Editing a nanobody against phosphomannomutase

Target, phosphomannomutase from Gammaproteobacteria (possibly a single domain): MLLAAAGEGVISTLVKALPQRFTHSDRIQSFATEKSQMMIAEGKSDLANLLTLLGFDNVEIKSVDETDGLRITLSDQRIVHLRPSGNAPELRCYVEADSYENSKDCVERSLRYVQSL

Starting nanobody binder, numbered sequentially rather than by an antibody scheme: QVQLVESGGGLVQPGGSLRLSCAASGFTDSTYRSGWFRQDPGKEREFVAALRSDSGSTAYADSVKGRFTISRDNAKNTLYLQMNNPKPEDTAVYYCARFVDRRGGGLFGSPEYWGQGTQVTVSS

This is the structural model for those sequences.
């Protein structure tokens, strides 16, 4: 049935039902370019293992984009993007999640692991 | 003392093939990770290929995938890089590298040991 002159309540309910998307990013400076390349290549060879090492448990991979580092979309709609800099020895991690705190925690955890390499 | 010695570099024509070797000596660990890296003058060193000694699993840079193959001969303690269909952009000094990985299952860290390098030149 068509919405007939939707009231404020119906419009407000629809807006509240929209997914909340929050992002955070951070970087490791002075991270050797060949190290980023090796990490990305090794990660591509076993993406499930990479996700486990970065602390993304109990999720499946929905899609992968390799055109700019490694960008993985997860079954819970989170996005994890490991992105080497093209101009400097630097590695950036970007996470999109259902809250700012979740996105920040995921980035910090991921970069802590990568820094330990 | 531990040592990695590359050999097999030289001049090769595009579409040809060349095999690099890396003889390892003095290492006592049975579990290690090793790989090949390369560097042109004035450029940053770049990753080429890696191999895990425990699982035999491999990883390759996109630029060489399908053309280069990393392998090893445990009896000779030697790592190989088979370079098929080389291109002029593959011209570089090639370095063998190794590190001992005590975590198992993890990603490669920074290599602890490097060879002296062997020049590969692909003519145009």
């Amino acid at each position: 049935m068509l919405l007939a002159a939707a009231g404020e309540g119906v419009i407000s309910t629809l807006v509240k039902a929209l997914p909340q998307r929050f992002t955070h990013s951070d970087r490791i400076q002075s991270f050797a370019t060949e190290k980023s390349q090796m990490m990305i290549a090794e990660g591509k060879s076993d993406l499930a293992n990479l996700l486990t090492l970065l602390g993304f448990d109990n999720v499946e991979i929905k899609s992968v984009d390799e055109t700019d580092g490694l960008r993985i979309t997860l079954s819970d709609q989170r996005i994890v993007h490991l992105r080497p800099s093209g101009n400097a020895p630097e590695l950036r991690c970007y996470v999109e999640a259902d809250s700012y705190e979740n996105s920040k925690d995921c980035v910090e955890r991921s970069l802590r692991y990568v820094q330990s390499l | 003392q531990v040592q990695l010695v590359e050999s097999g570099g030289g001049l090769v024509q595009p579409g040809g093939s060349l095999r690099l070797s890396c003889a390892a000596s003095g290492f006592t660990d049975s579990t290690y990770r090793s790989g090949w890296f390369r560097q042109d003058p004035g450029k940053e060193r770049e990753f080429v290929a890696a191999l895990r000694s425990d699982s035999g699993s491999t990883a390759y840079a996109d630029s060489v995938k399908g053309r280069f193959t990393i392998s090893r001969d445990n009896a000779k303690n030697t790592l190989y890089l088979q370079m098929n269909n080389p291109k002029p952009e593959d011209t570089a000094v090639y370095y063998c590298a190794r590190f001992v990985d005590r975590r198992g299952g993890g990603l490669f860290g920074s290599p602890e040991y490097w060879g002296q390098g062997t020049q590969v030149t692909v003519s145009s």

Every structure and binding effect described here is a computational prediction, not a measurement.

1. In the binder, CDR2 Ala59 rests against target Ala41 and Glu42. CDR3 Leu107 contacts target Glu42, Leu53, Tyr113 and Leu117, while Gly109 grazes target Lys35, Met38 and Leu117. Would Ala59→Asp + Leu107→Met + Gly109→Tyr be a gain or a loss for binding? Result: A large predicted loss. The binder cannot be placed reliably. An acid beside target Glu42 or bulk at 109 may be responsible, but neither is isolated.

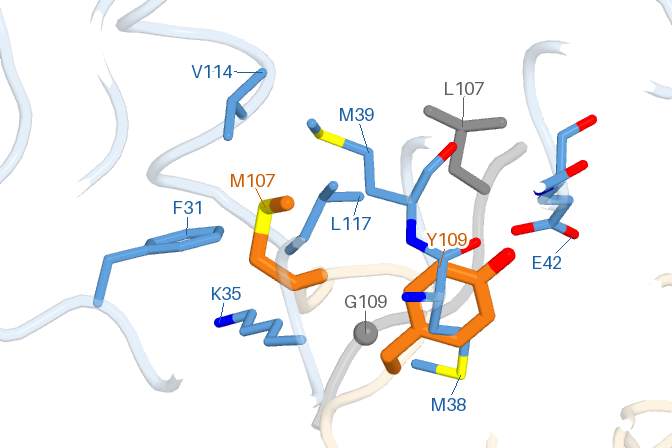
Leu107→Met + Gly109→Tyr overlaid on the earlier pose near target Lys35, Met38 and Glu42, with old side chains gray, new ones orange and target residues blue. Throughout, dashed lines are the polar contacts of just the one model drawn; the text goes by what most predictions agree on, which may be fewer bonds.

2. In CDR3, Arg103 skims target Tyr113, Ser116 and Leu117, Gly105 has a backbone hydrogen bond with target Asn49, and Ser110 hydrogen-bonds to target Lys35. Good or bad for binding: Arg103→His + Gly105→Arg + Ser110→Ala? Result: Bad, by prediction. His103 and Arg105 make no lasting contact, and Ala110 merely leans on target Lys35. Losing the hydrogen bonds may explain the decline.

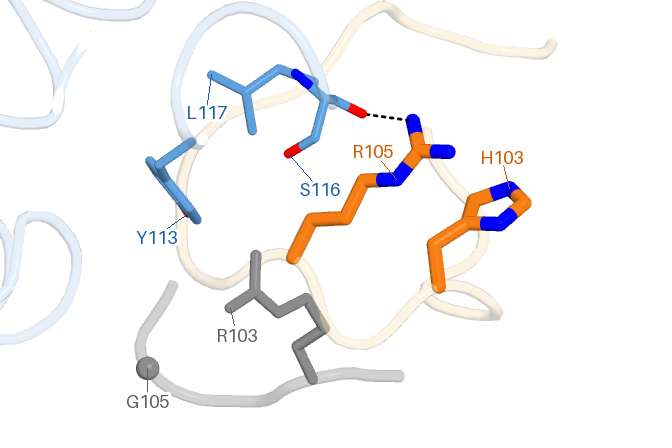
Gly105→Arg + Arg103→His overlaid in the new pose, near target Tyr113, Ser116 and Leu117.

3. Binder Gly109 only brushes target Lys35, Met38 and Leu117. What is the binding consequence of Gly109→Leu? Result: Reduced predicted binding. Leucine presses against those residues and target Met39, but Leu107 loses its packing with target Tyr113, and Phe108 with target Glu42. A bulky side chain here probably displaces its neighbours in the loop.

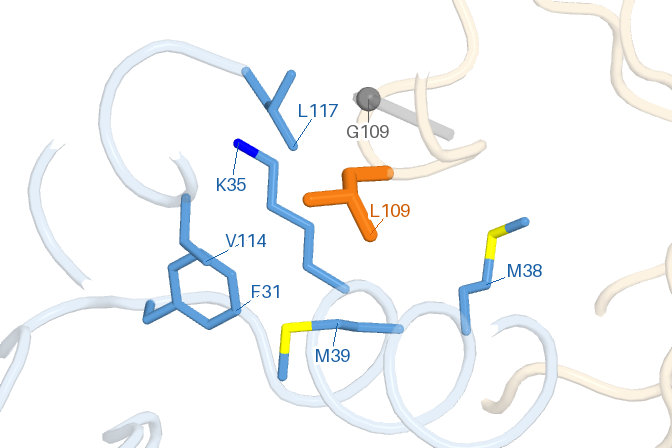
Gly109→Leu among target Lys35, Met38, Met39 and Leu117.

4. Binder Leu107 lies against target Glu42, Leu53, Tyr113 and Leu117, with a backbone hydrogen bond to that tyrosine. Does Leu107→Phe represent an improvement? Result: No; predicted binding is neither better nor worse, and the starting design remains the running best. Phe107 keeps the backbone bond and meets target Glu42, Gly43, Leu50 and Leu53, while Ser110 loses its bond to target Lys35. These changes may roughly cancel.

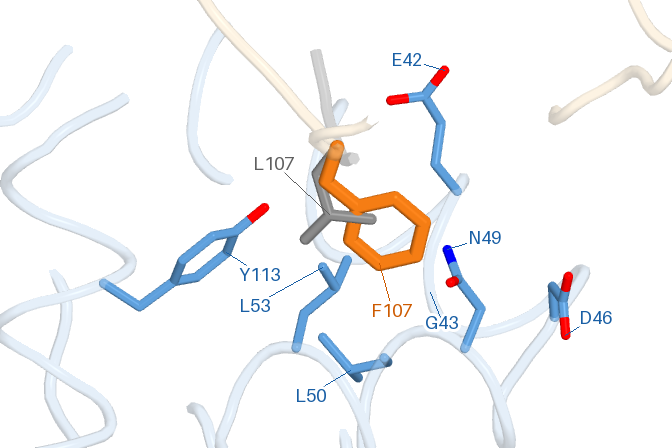
Leu107→Phe beside target Glu42, Leu50, Leu53 and Tyr113.

5. Binder Leu107 still occupies the largely hydrophobic patch around target Leu53 and Tyr113. Would Leu107→Ala be a gain or a loss? Result: A predicted gain, and the new running best. Ala107 has no stable contact, and the binder repositions. Phe108 leaves target Met38 and Glu42, but CDR2 Ala50 reaches that methionine and CDR3 Glu112 forms a salt bridge with target Lys35. The benefit seems to come from the new pose.

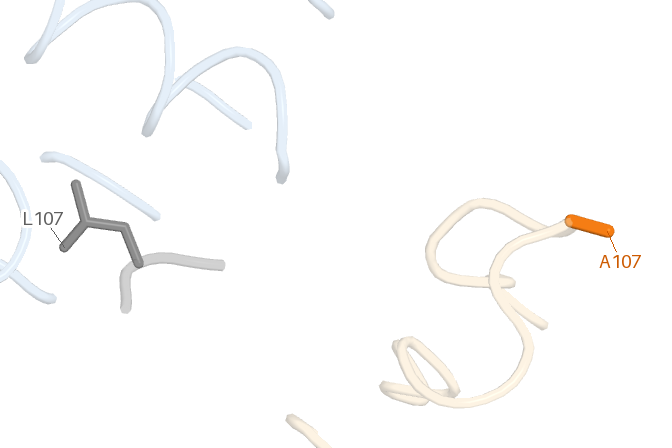
Leu107→Ala overlaid in the new pose, with no target residue near enough to draw.

6. Binder Ala107 now has no regular partner, Ser110 grazes target Ser116, and Glu112 pairs with target Lys35. Good or bad for binding: Ala107→Phe + Ser110→Ala + Glu112→Gln? Result: Predicted to be very bad. No dependable pose emerges. Neutralising the salt bridge is a plausible cause, though this trial cannot separate the edits.

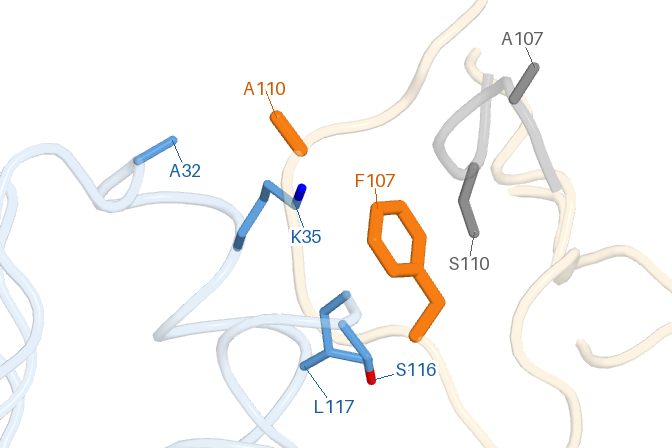
Ala107→Phe + Ser110→Ala overlaid on the earlier pose, near target Lys35, Ser116 and Leu117.

7. Binder Glu112 offers its negative charge to target Lys35. How would you summarise the effect of Glu112→Gln alone? Result: Greatly reduced predicted binding. Gln112 holds no contact, and the pose moves. Glutamine is similar in size but uncharged, so the charge appears to be what matters.

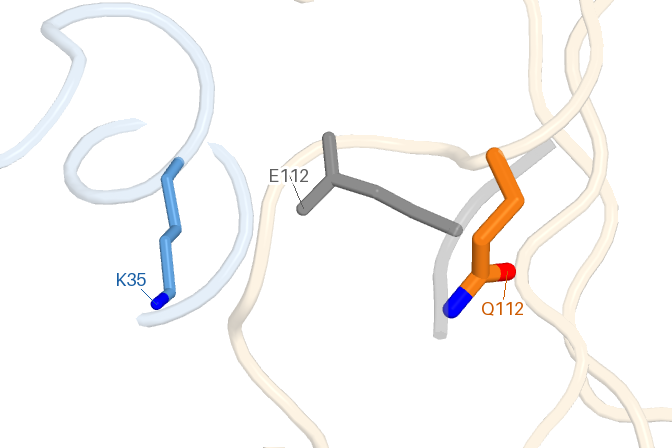
Glu112→Gln with target Lys35.

8. CDR3 Phe99 sits against target Met38. Does Phe99→Tyr improve binding? Result: No, a large predicted regression. Tyr99 keeps that contact and hydrogen-bonds to target Glu42, and Phe108 reaches target Leu117. However, the binder shifts and Glu112 parts from target Lys35. The added hydroxyl may favor a pose that sacrifices a more valuable interaction.

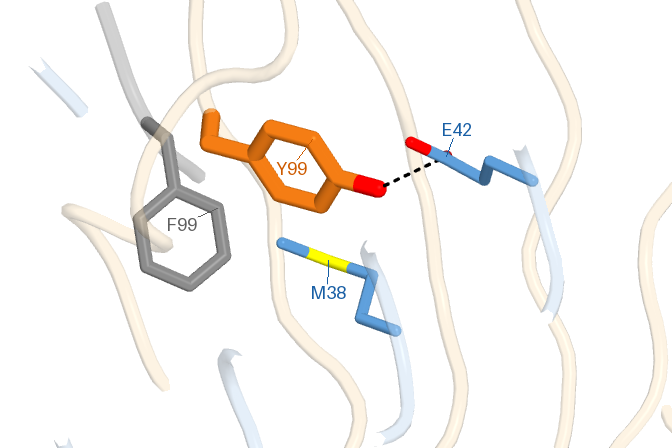
Phe99→Tyr beside target Met38 and Glu42.

9. Binder Ala107 lacks a steady partner, while Glu112 bridges to target Lys35. Would Ala107→Phe + Glu112→Gln be a gain or a loss? Result: A large computed loss. In an altered pose, Phe107 contacts target Glu42, Gly43, Leu50 and Leu53 and makes a backbone hydrogen bond with target Tyr113. Gln112 is disengaged, and Ala50 leaves target Met38. The ring's packing apparently cannot replace the salt bridge.

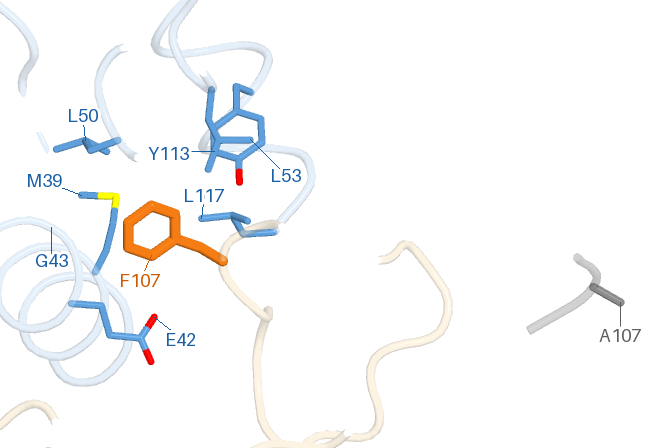
Ala107→Phe overlaid in the new pose, near target Glu42, Leu50, Leu53 and Tyr113.

10. CDR2 Arg52 makes only glancing contact with target Glu42. Good or bad for binding: Arg52→Ser? Result: Very bad, as modelled. Ser52 finds no partner and the binder moves: Ala50 trades target Met38 for Glu42, Phe108 meets target Met39 and Glu42, and Glu112 loses its salt bridge. Arginine's positive charge may help orient the binder even with little direct contact.

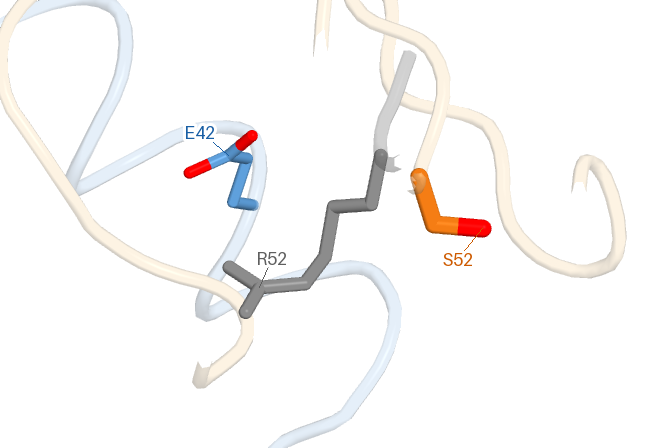
Arg52→Ser with target Glu42.

11. In CDR3, Asp101 and Ala107 have no lasting contacts, whereas Glu112 engages target Lys35. What is the binding consequence of Asp101→Pro + Ala107→Phe + Glu112→Gln? Result: Sharply reduced predicted binding. The pose is too uncertain to interpret. Glu112→Gln is damaging alone and could suffice, so proline's effect is unknown.

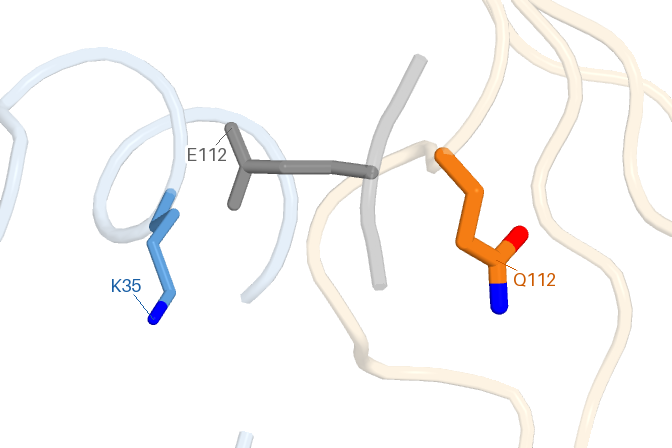
Glu112→Gln shown with target Lys35.

12. Neither CDR2 Ser55 nor CDR3 Ala107 touches the target consistently. Does Ser55→Asp + Ala107→Phe represent an improvement? Result: No, a large computed regression. Asp55 stays unengaged, and Phe107 nestles against target Met39, Glu42, Leu50, Leu53 and Leu117. The pose changes and Glu112 loses target Lys35, which may outweigh the added packing. Which edit drives this is unclear.

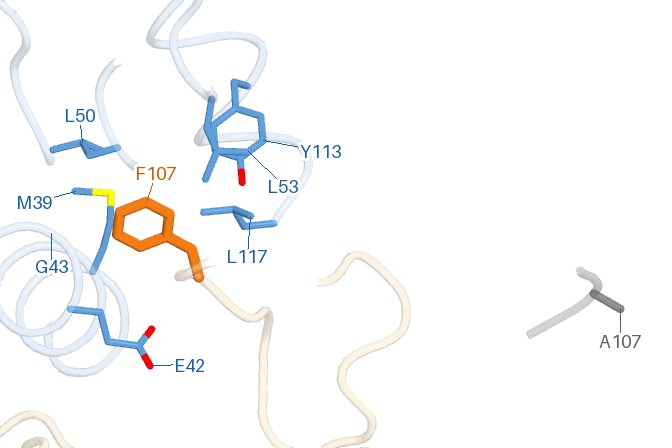
Ala107→Phe overlaid in the new pose, among target Met39, Glu42, Leu50 and Leu117.

13. In CDR3, Ala107 and Pro111 both lack stable target contacts. Would Ala107→Phe + Pro111→Glu be a gain or a loss? Result: A predicted gain, and both edits enter the running best. Phe107 contacts target Met39, Glu42, Leu50 and Tyr113, bonding backbone to backbone with the tyrosine. Phe108 gains target Phe31 and Lys35, and Arg52 settles against target Glu42. Glu111 has no steady partner; removing proline may let the loop seat both rings, though that edit is not tested alone.

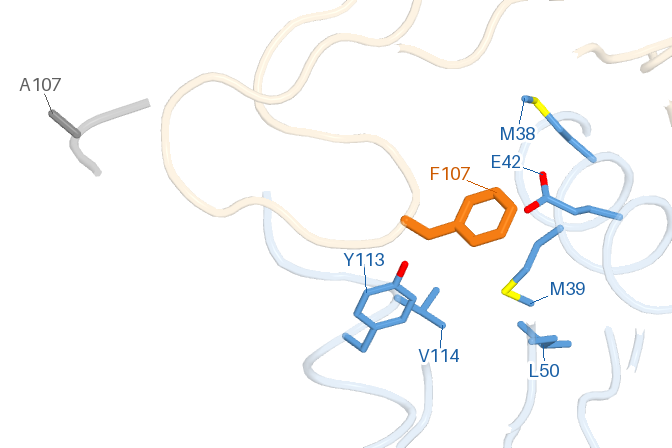
Ala107→Phe overlaid in the new pose, beside target Met39, Glu42, Leu50 and Tyr113.

14. Binder Ser55 and Asp101 have no regular partners, and Ser110 skims target Leu117. Good or bad for binding: Ser55→Asp + Asp101→Leu + Ser110→Ala? Result: Predicted to be very bad. Asp55 and Leu101 remain unengaged, while a shift brings Ala110, Phe99 and Phe107 to target Lys35. Binder Arg45, Thr58 and Phe107 lose target Glu34, Ser45 and Met39 respectively, and framework Asp62 approaches target Glu66. Those losses and the like-charge repulsion probably contribute.

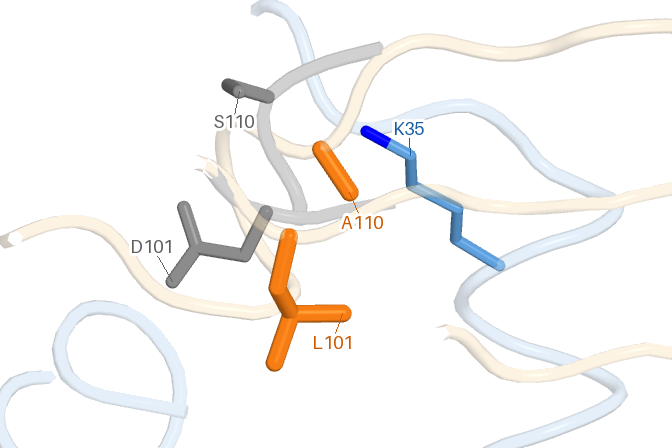
Ser110→Ala + Asp101→Leu overlaid in the new pose, with target Lys35.

15. CDR1 Ser34 brushes target Met38. In CDR3, Gly105 has no steady contact and Gly106 grazes target Tyr113 and Ser116. How would you summarise the effect of Ser34→Leu + Gly105→Lys + Gly106→Ala? Result: Enhanced predicted binding, and all three join the running best. Ala106 rests against target Tyr113 and Ser116, while Leu34 and Lys105 touch only lightly. Arg33 gains a hydrogen bond to target Tyr113 and Phe107 adds target Met38 and Val114, although Thr58 loses target Ser45. Replacing glycines may steady the loop, but no single edit can be credited.

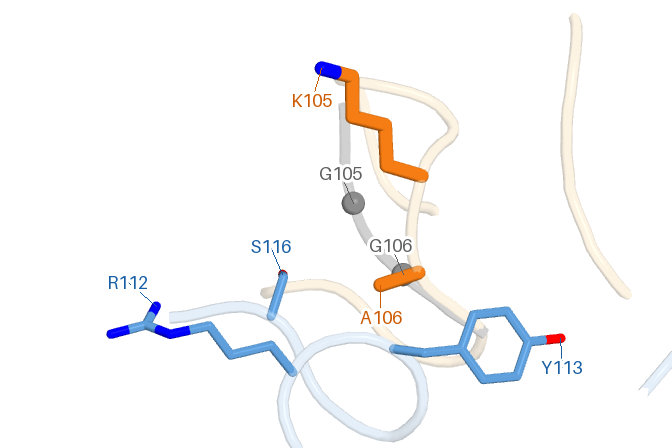
Gly106→Ala + Gly105→Lys near target Arg112, Tyr113 and Ser116.

16. Binder Arg52 now forms a salt bridge with target Glu42, and Ala106 contacts target Tyr113 and Ser116. Phe108 fits among target Phe31, Lys35, Met38 and Gln115, with backbone hydrogen bonds along target Val114 to Ser116. Does Arg52→Leu + Ala106→Val + Phe108→Leu improve binding? Result: No, a large predicted regression. No convincing pose is found. Removing both a charge pair and a well-seated ring is a likely cause, and valine may add crowding.

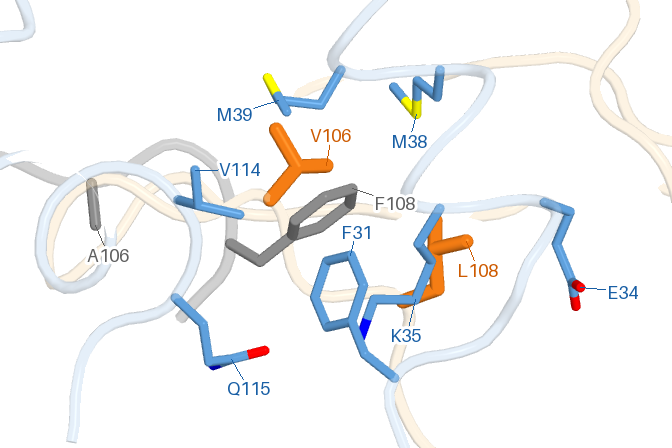
Phe108→Leu + Ala106→Val overlaid on the earlier pose, near target Phe31, Lys35, Met38 and Gln115.

17. Binder Leu34 just reaches target Met38, and Ala59 lies against target Ala41 and Glu42. Would Leu34→Phe + Ala59→Leu be a gain or a loss? Result: A large expected loss. The binder's placement becomes uncertain, leaving no contacts to explain it. Both side chains grow, and either may crowd the interface.

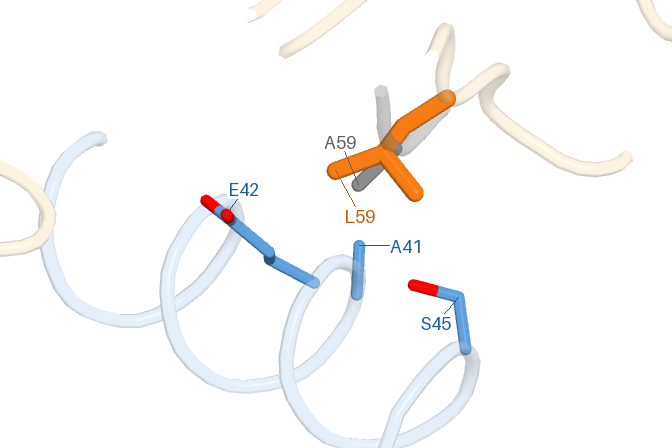
Ala59→Leu beside target Ala41, Glu42 and Ser45.

The overall best comes from trial 15 and carries Ser34→Leu + Gly105→Lys + Gly106→Ala + Leu107→Phe + Pro111→Glu. It is predicted to bind far better than the start, with a confidently modelled interface.

Final sequence: QVQLVESGGGLVQPGGSLRLSCAASGFTDSTYRLGWFRQDPGKEREFVAALRSDSGSTAYADSVKGRFTISRDNAKNTLYLQMNNPKPEDTAVYYCARFVDRRGKAFFGSEEYWGQGTQVTVSS

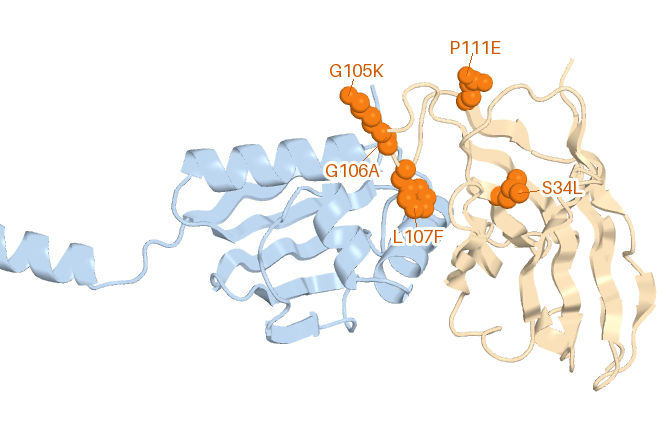
The final complex, with the target pale blue, the binder pale orange and side chains that differ from the start as orange spheres.

The predictions favor a binder that combines hydrophobic packing with matched charges. Binder Phe37, Phe47, Ala50 and Phe99 surround target Met38. Acidic Glu112 and Asp62 pair with target Lys35 and Lys44, while basic Arg33 and Arg52 pair with target Glu42. In CDR3, a small Ala106 and aromatic Phe107 and Phe108 supply further packing, and the loop's backbone hydrogen-bonds along target Tyr113 to Ser116. Phe107 depends on context, beating alanine only when accompanied by Pro111→Glu.

The predictions disfavor removing the charge at binder position 112 or 52, and adding bulk at Gly109. Keeping position 59 small also looks prudent, though that evidence comes only from combined edits. Above all, they argue against new contacts that come at the expense of the salt bridge between binder Glu112 and target Lys35.